Side-chain changes in a minibinder against a bacterial flavodoxin-like domain

The target is a bacterial flavodoxin-like domain-containing protein.

Target sequence: MTSLVVYYSLTGKTRLAAQAIAETLNAPLVEIQETRPIPVPFVYISGGFAAFTNRGRNICPMEVDIKQYDRIFVGSPIWASRPAPAVNSFIYQTDFDGPDIVPFFTMGGDNAEKALANITAKIEKSRGKVAGSFAITSYKMSGEEIIARAKEAIKKFSS

Starting binder: MDPLDKFGLAFKKLIKAALDPKASKKEIRKRLKEFEKALKELEKGFTDPDDWKVIKKRFQKVVKIIRKEKLGEN

Predicted starting complex, target first:
């Protein structure tokens, strides 16, 4: 089984989890990159925060063929009970038909249920099949603790 | 409409007005007020304080620039 790890991270918690997952599975790791911020009046407005208003225009083009993999891990922090907008944009512009999709979250709260429902609906709208999911509490945790939790969480996927 | 969608819509309307050379100062002030309210509501739903701190700073900088460049405010 071949896996790919795709993620977005703002302050590094999701990045640490994604790196640990990719290392453990010996899988390629791809970061979703926002378009560069550009200062107002003309530069900032065209930048990466347009994601809050328009699906698919806030991330840099990605040269990854997800269809060559059996399984795609899609990682995001939880923002307001949803994936980060960059992850929503990636899902919107990607045809997920073929691989099993495993969304995962880093979170500051105690419940990923609404975020999981939200990302699942979006993946299915893009023809994907969610074949599992998990969330890692990252609030007030060291990088080492986040890494350990990520490695533990993926034990059920290590076949 | 959840807080993230409301925020995104308010931001889009603000940017559209700020880029419109025909937009009045009154229109821009209205969109700023709506956006700042949406930003406050979005904060209530954010549980990752490190991510929120960065997000808040980015949008406050956008507000400051629009106020200065379009309204002549500091």

All structures here are computed, and whether a change helps or hurts binding is a prediction that no measurement has confirmed.

1. K61L is predicted to be neutral, so the starting binder remains the running best. Binder K61, in helix 3, has no lasting contact with the target, and leucine only grazes target V40, probably burying too little surface to matter.

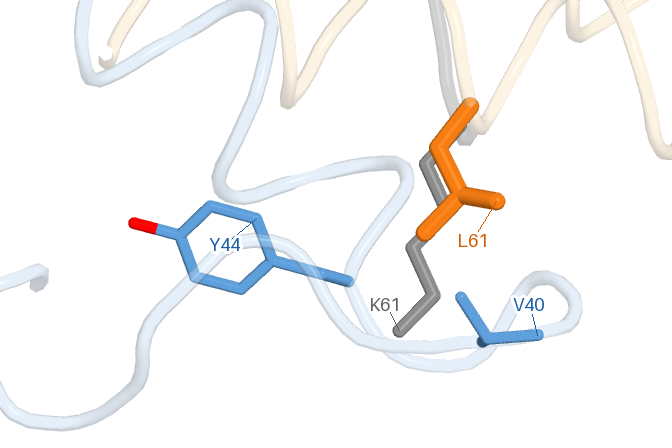
K61L near target V40 and Y44, with the old side chain in gray, the new one in orange and target residues in blue. Dashes in these pictures mark polar contacts in a single prediction; only those that persist from model to model count as bonds in the text.

2. F46M is predicted to be beneficial and is carried forward. In the loop between binder helices 2 and 3, both side chains rest against target W79, while binder I15 loses touch with target I45. Flexible methionine may fit the indole better than a rigid ring does, though the contacts alone do not explain the gain.

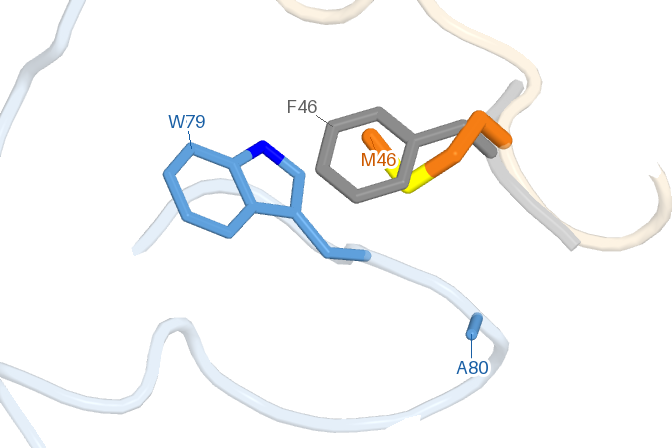
F46M beside target W79 and A80.

3. V54W is predicted to be strongly deleterious and is dropped. Either residue, in helix 3, lies against target L10, and binder T47 trades its packing against target G108 for hydrogen bonds to the backbone of target I78 and G108. Tryptophan may be too bulky here, forcing the neighboring loop to adjust.

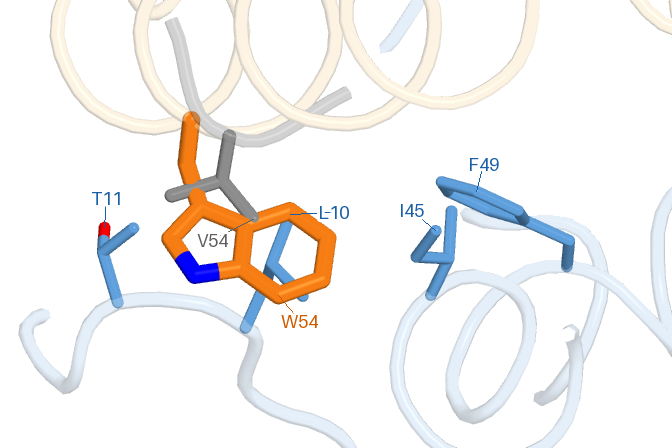
V54W with target L10, T11, I45 and F49.

4. Together, L42M, M46W, I55K and F59M are predicted to be strongly deleterious, and none is kept. The binder shifts, its residue 59 leaves target F49 and F52, and its G45 loses a backbone hydrogen bond to target A80. M42 stays peripheral and W46 still meets target W79. Binder K55 brings a charge against hydrophobic target L10 and W79, a plausible cost that is not isolated here.

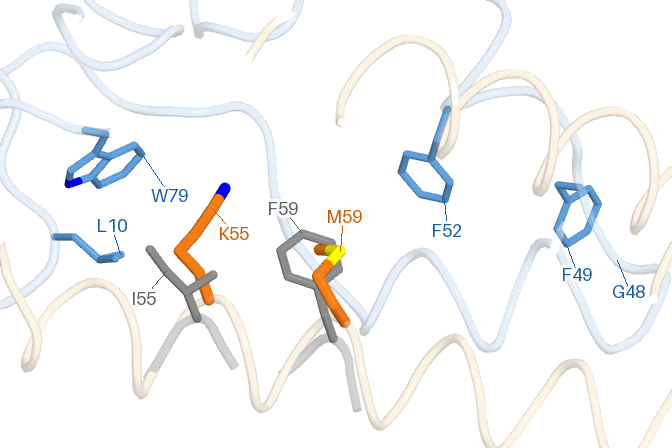
I55K and F59M with target L10, F49, F52 and W79.

5. For I65E the prediction is neutral, and the running best stands. This helix 3 position brushes target F42 as isoleucine, and target P41, F42 and V43 as glutamate. Such glancing contact seems indifferent to charge, and a salt bridge gained between binder D5 and target R82 brings no net benefit.

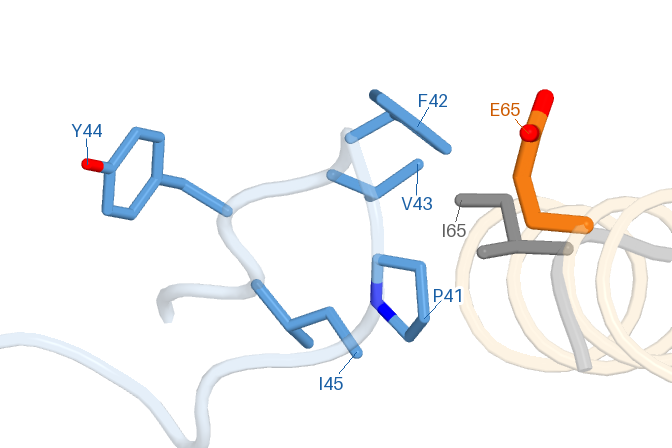
I65E alongside target residues P41 to I45.

6. The combination G45A, D51E, F59Y and E69K is predicted to be beneficial, and all four enter the running best. In a shifted pose, binder A45 leans on target A80 in place of glycine's backbone hydrogen bond. Binder E51 keeps aspartate's hydrogen bonds to target T11, including its backbone, and W79. Binder Y59 gives up the contacts with target F49 and F52, while the new K69 reaches target P41. No single change can be credited.

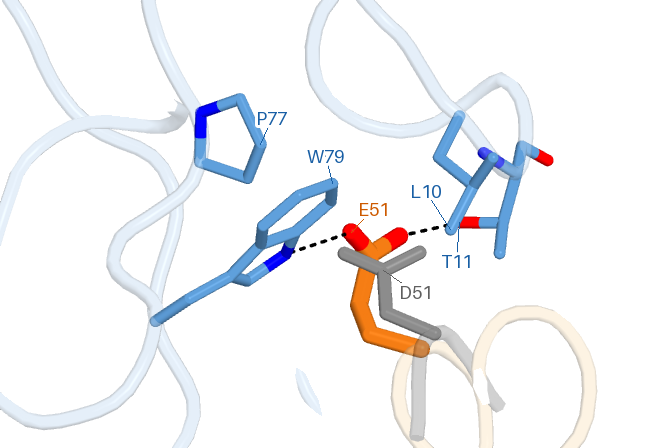
D51E among target L10, T11, P77 and W79.

7. K12Y is predicted to be beneficial and joins the running best. The helix 1 lysine has no stable partner at this stage, whereas tyrosine lies against target V40 and T53. The pose moves again, bringing binder F7 onto target P41 and binder F11 onto target I38 and V40. The added ring probably helps seat helix 1 on this hydrophobic target loop.

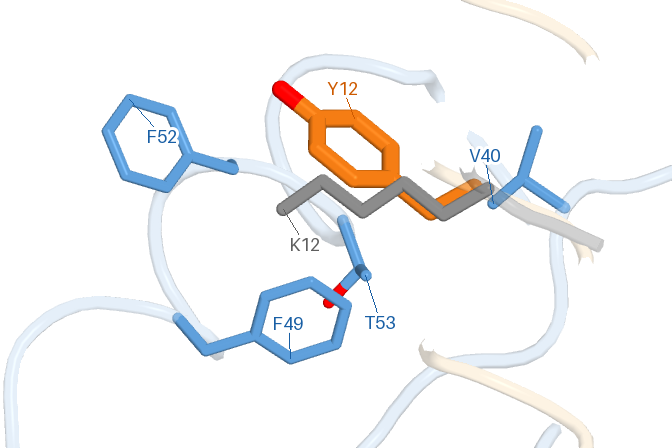
K12Y with target V40, F49, F52 and T53.

8. F7V comes out neutral in the prediction and is not adopted. The shorter side chain no longer reaches target P41, and binder L4 and F11 also shed some packing. These losses carry no evident cost, suggesting that the ring at binder position 7 is dispensable.

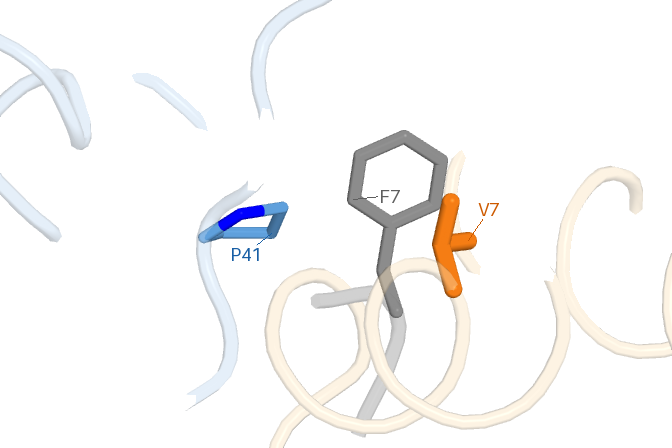
F7V near target P41.

9. As a set, D50E, E51I, R58K and V62I are predicted to be strongly deleterious and are discarded. All lie in helix 3. Isoleucine at binder 51 touches target P77 and W79 but cannot make glutamate's hydrogen bonds. Binder K58 replaces the salt bridge to target E34 with a hydrogen bond to the target P37 backbone. Binder E50 still pairs with target K13 but leaves Y139, and binder I62 only skims target I38. The lost polar interactions are likely, but unseparated, causes.

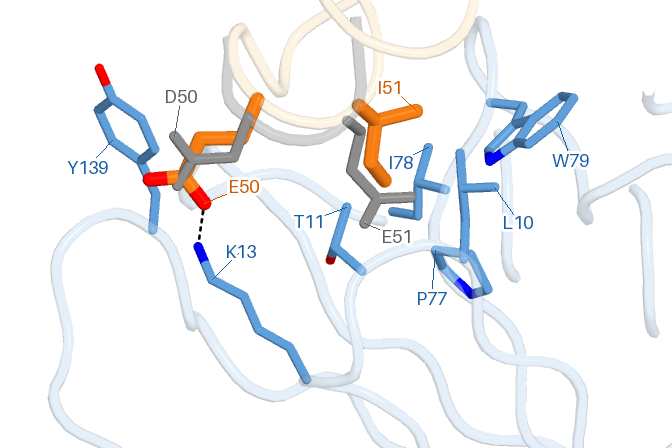
E51I and D50E with target T11, K13, P77, W79 and Y139.

10. L42V is predicted to be deleterious and is set aside. Both residues only brush target A80 from helix 2, so direct contact explains little. Beta-branched valine may support the helix less well, which could account for binder L4 leaving target P85 and binder D50 packing less against target K13.

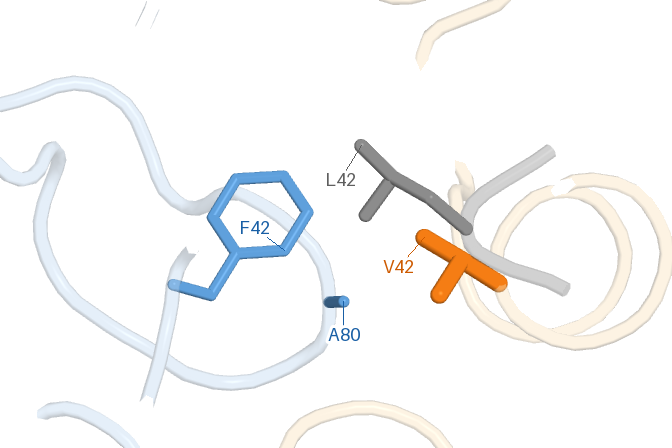
L42V near target F42 and A80.

11. With F11W the predicted effect is deleterious, so phenylalanine stays. From helix 1 it nestles against target I38, V40 and P41, whereas tryptophan only grazes V40. The larger ring apparently cannot settle into the same space.

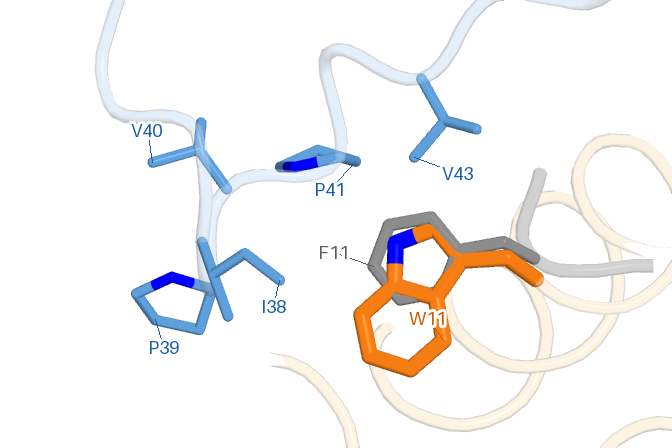
F11W beside target I38, P39, V40, P41 and V43.

12. G8P is predicted to be strongly deleterious and is not retained. Glycine sits lightly against target P41 and V43; proline meets target F49 instead, as the binder shifts and its F7 and F11 lose contacts with the target loop. Proline lacks the amide hydrogen a helix needs and probably distorts helix 1.

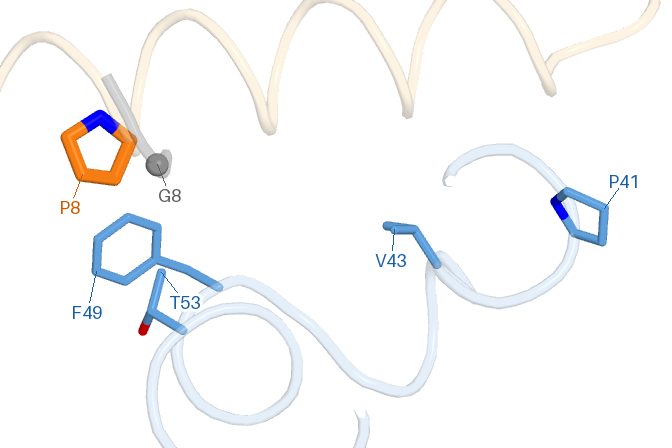
G8P with target P41, V43, F49 and T53.

13. Combining L4I, A45L, E51L and I55F is predicted to be strongly deleterious, leaving the running best as it is. The complex cannot be modelled reliably, so the new contacts are unknown. The original residues all sit around target W79 and A80, and crowding there or the loss of binder E51's hydrogen bonds could be responsible.

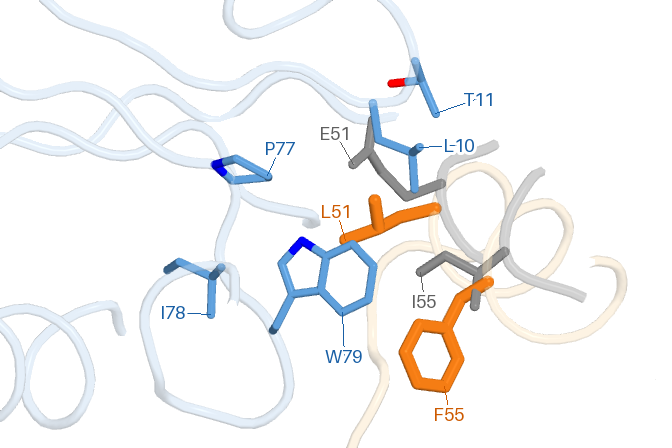
E51L and I55F with target L10, T11, P77 and W79.

14. A45V is predicted to be deleterious, and alanine is kept. Both touch target A80 from the end of helix 2, so the contacts offer no explanation. A branched side chain may suit this close approach, or the helix itself, less well.

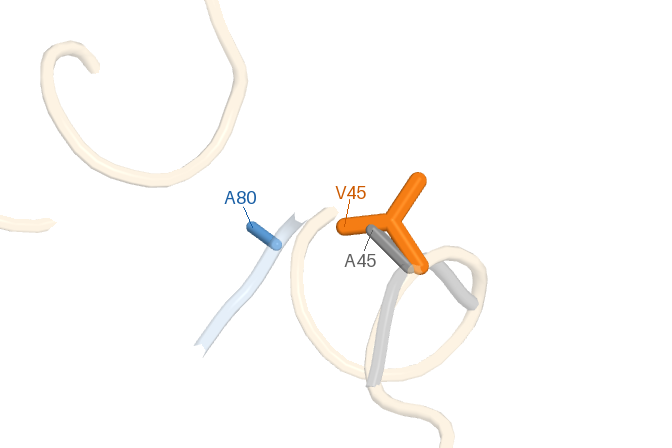
A45V next to target A80.

15. The prediction for L4F is also deleterious, and leucine remains. In helix 1 it fits among target W79, R82 and P85; phenylalanine keeps W79 and P85 but exchanges R82 for A80. The site seems to prefer leucine's shape to a flat ring.

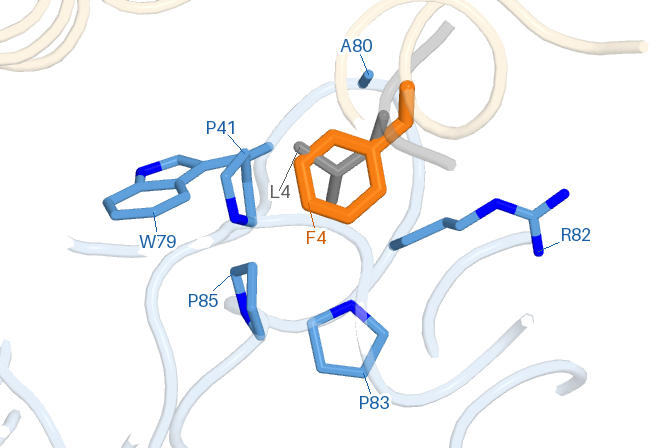
L4F with target W79, A80, R82, P83 and P85.

16. D48N is predicted to be strongly deleterious and is dropped. The loop aspartate forms a salt bridge with target K13 and rests against Y139, while asparagine touches only target G108. The pose shifts, and binder E51 loses its hydrogen bond to the target T11 backbone. Since the two side chains are nearly the same size, the missing charge is the likely cause.

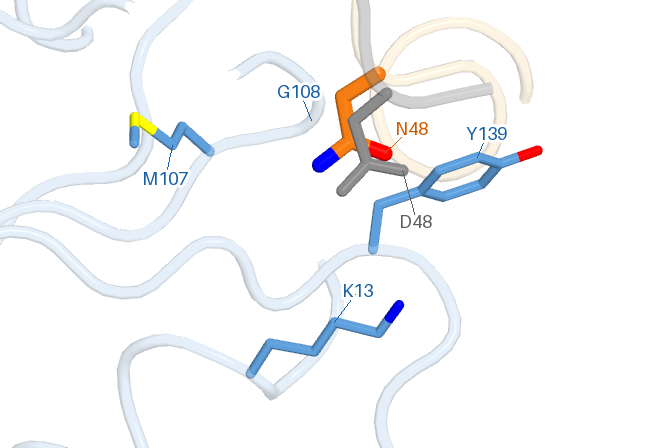
D48N with target K13, M107, G108 and Y139.

17. D2Q, D5A, D50E and I55K are jointly predicted to be strongly deleterious, and none is carried forward. The binder docks differently. Its residue 2 moves from target R82 to G108 and Y139, while its residues 5 and 50 lose their partners, including target K13. Binder K55 hydrogen-bonds to the backbone of target S9 and L10 but lies near the like charge of target R15. Lost salt bridges and repulsion may both contribute.

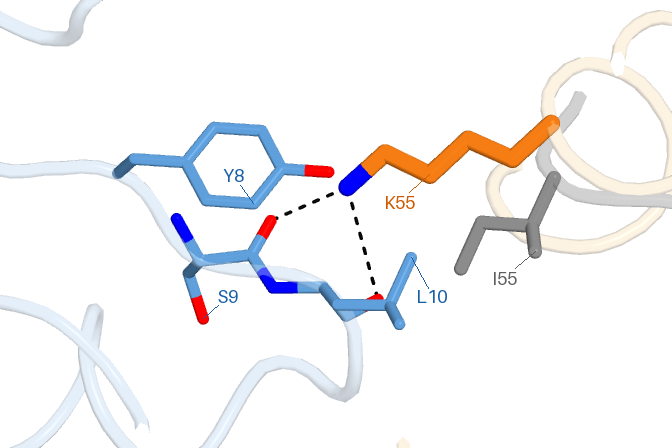
I55K with target Y8, S9 and L10, the old binder laid onto the new pose.

18. D48E is predicted to be deleterious, though less so than D48N, and aspartate stays. Glutamate preserves the contacts with target K13 and Y139 and also reaches M107 and G108, but binder F11 and D50 lose some packing. Charge appears to matter most here, with aspartate's shorter reach giving the better geometry.

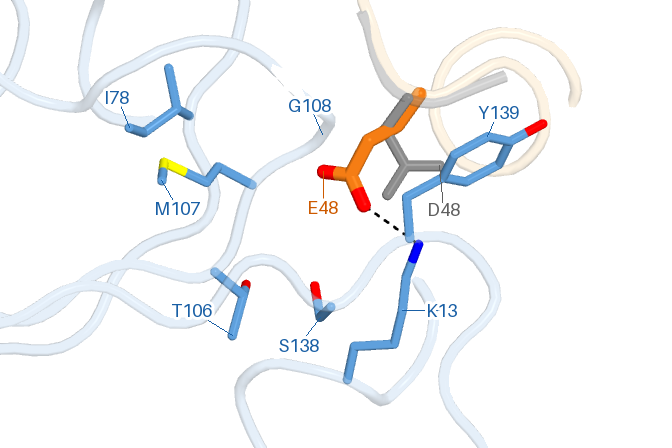
D48E with target K13, M107, G108 and Y139.

19. T47Q is predicted to be deleterious and is not taken up. The loop threonine lies against target G108 and D110; glutamine leaves D110 and hydrogen-bonds to the target G109 backbone, while binder Y59 loses its bond to the target P39 backbone. The new bond may not repay the cost of ordering a longer side chain.

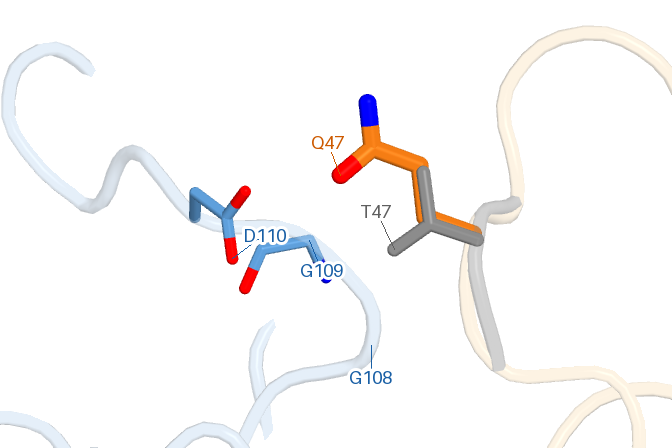
T47Q beside target G108, G109 and D110.

The best design overall is that of step 7, carrying K12Y, G45A, F46M, D51E, F59Y and E69K. Its interface is modelled with confidence, and it is predicted to bind far better than the start.

Final binder: MDPLDKFGLAFYKLIKAALDPKASKKEIRKRLKEFEKALKELEKAMTDPDEWKVIKKRYQKVVKIIRKKKLGEN

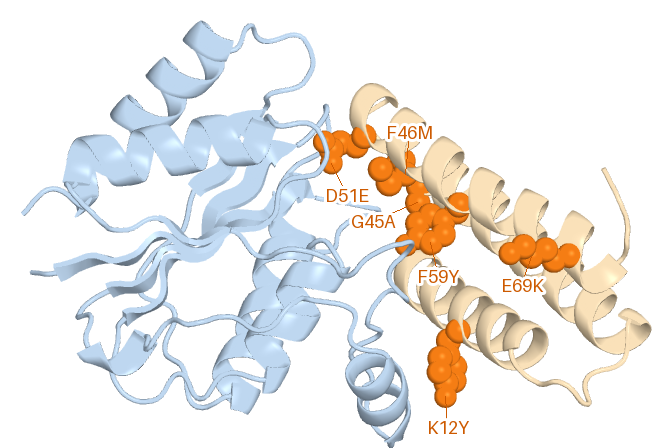
The final complex, with the target in pale blue, the binder in pale orange and side chains that differ from the start as orange spheres.

The predictions favor a binder that fits closely against the target's loops. Around target L10, W79 and A80, they favor small or medium nonpolar side chains: binder L4, A45, M46, V54 and I55. The target loop from I38 to P41 takes aromatic rings from binder F11, Y12 and Y59, the last also hydrogen-bonding to its backbone.

Among polar contacts, the clearest preference is for aspartate at binder 48, facing target K13, with compact T47 beside it. Binder D50 also pairs with target K13, binder E51 hydrogen-bonds to target T11 and W79, and binder D2 and R58 pair with target R82 and E34, although these four positions are changed only in groups.

Binder positions 7, 61 and 65 tolerate the changes tried. The predictions argue against larger side chains at binder 4, 11, 45, 47 and 54, valine at 42, proline at 8, and neutralizing or lengthening D48; with less certainty, they also disfavor lysine at 55 and a nonpolar residue at 51.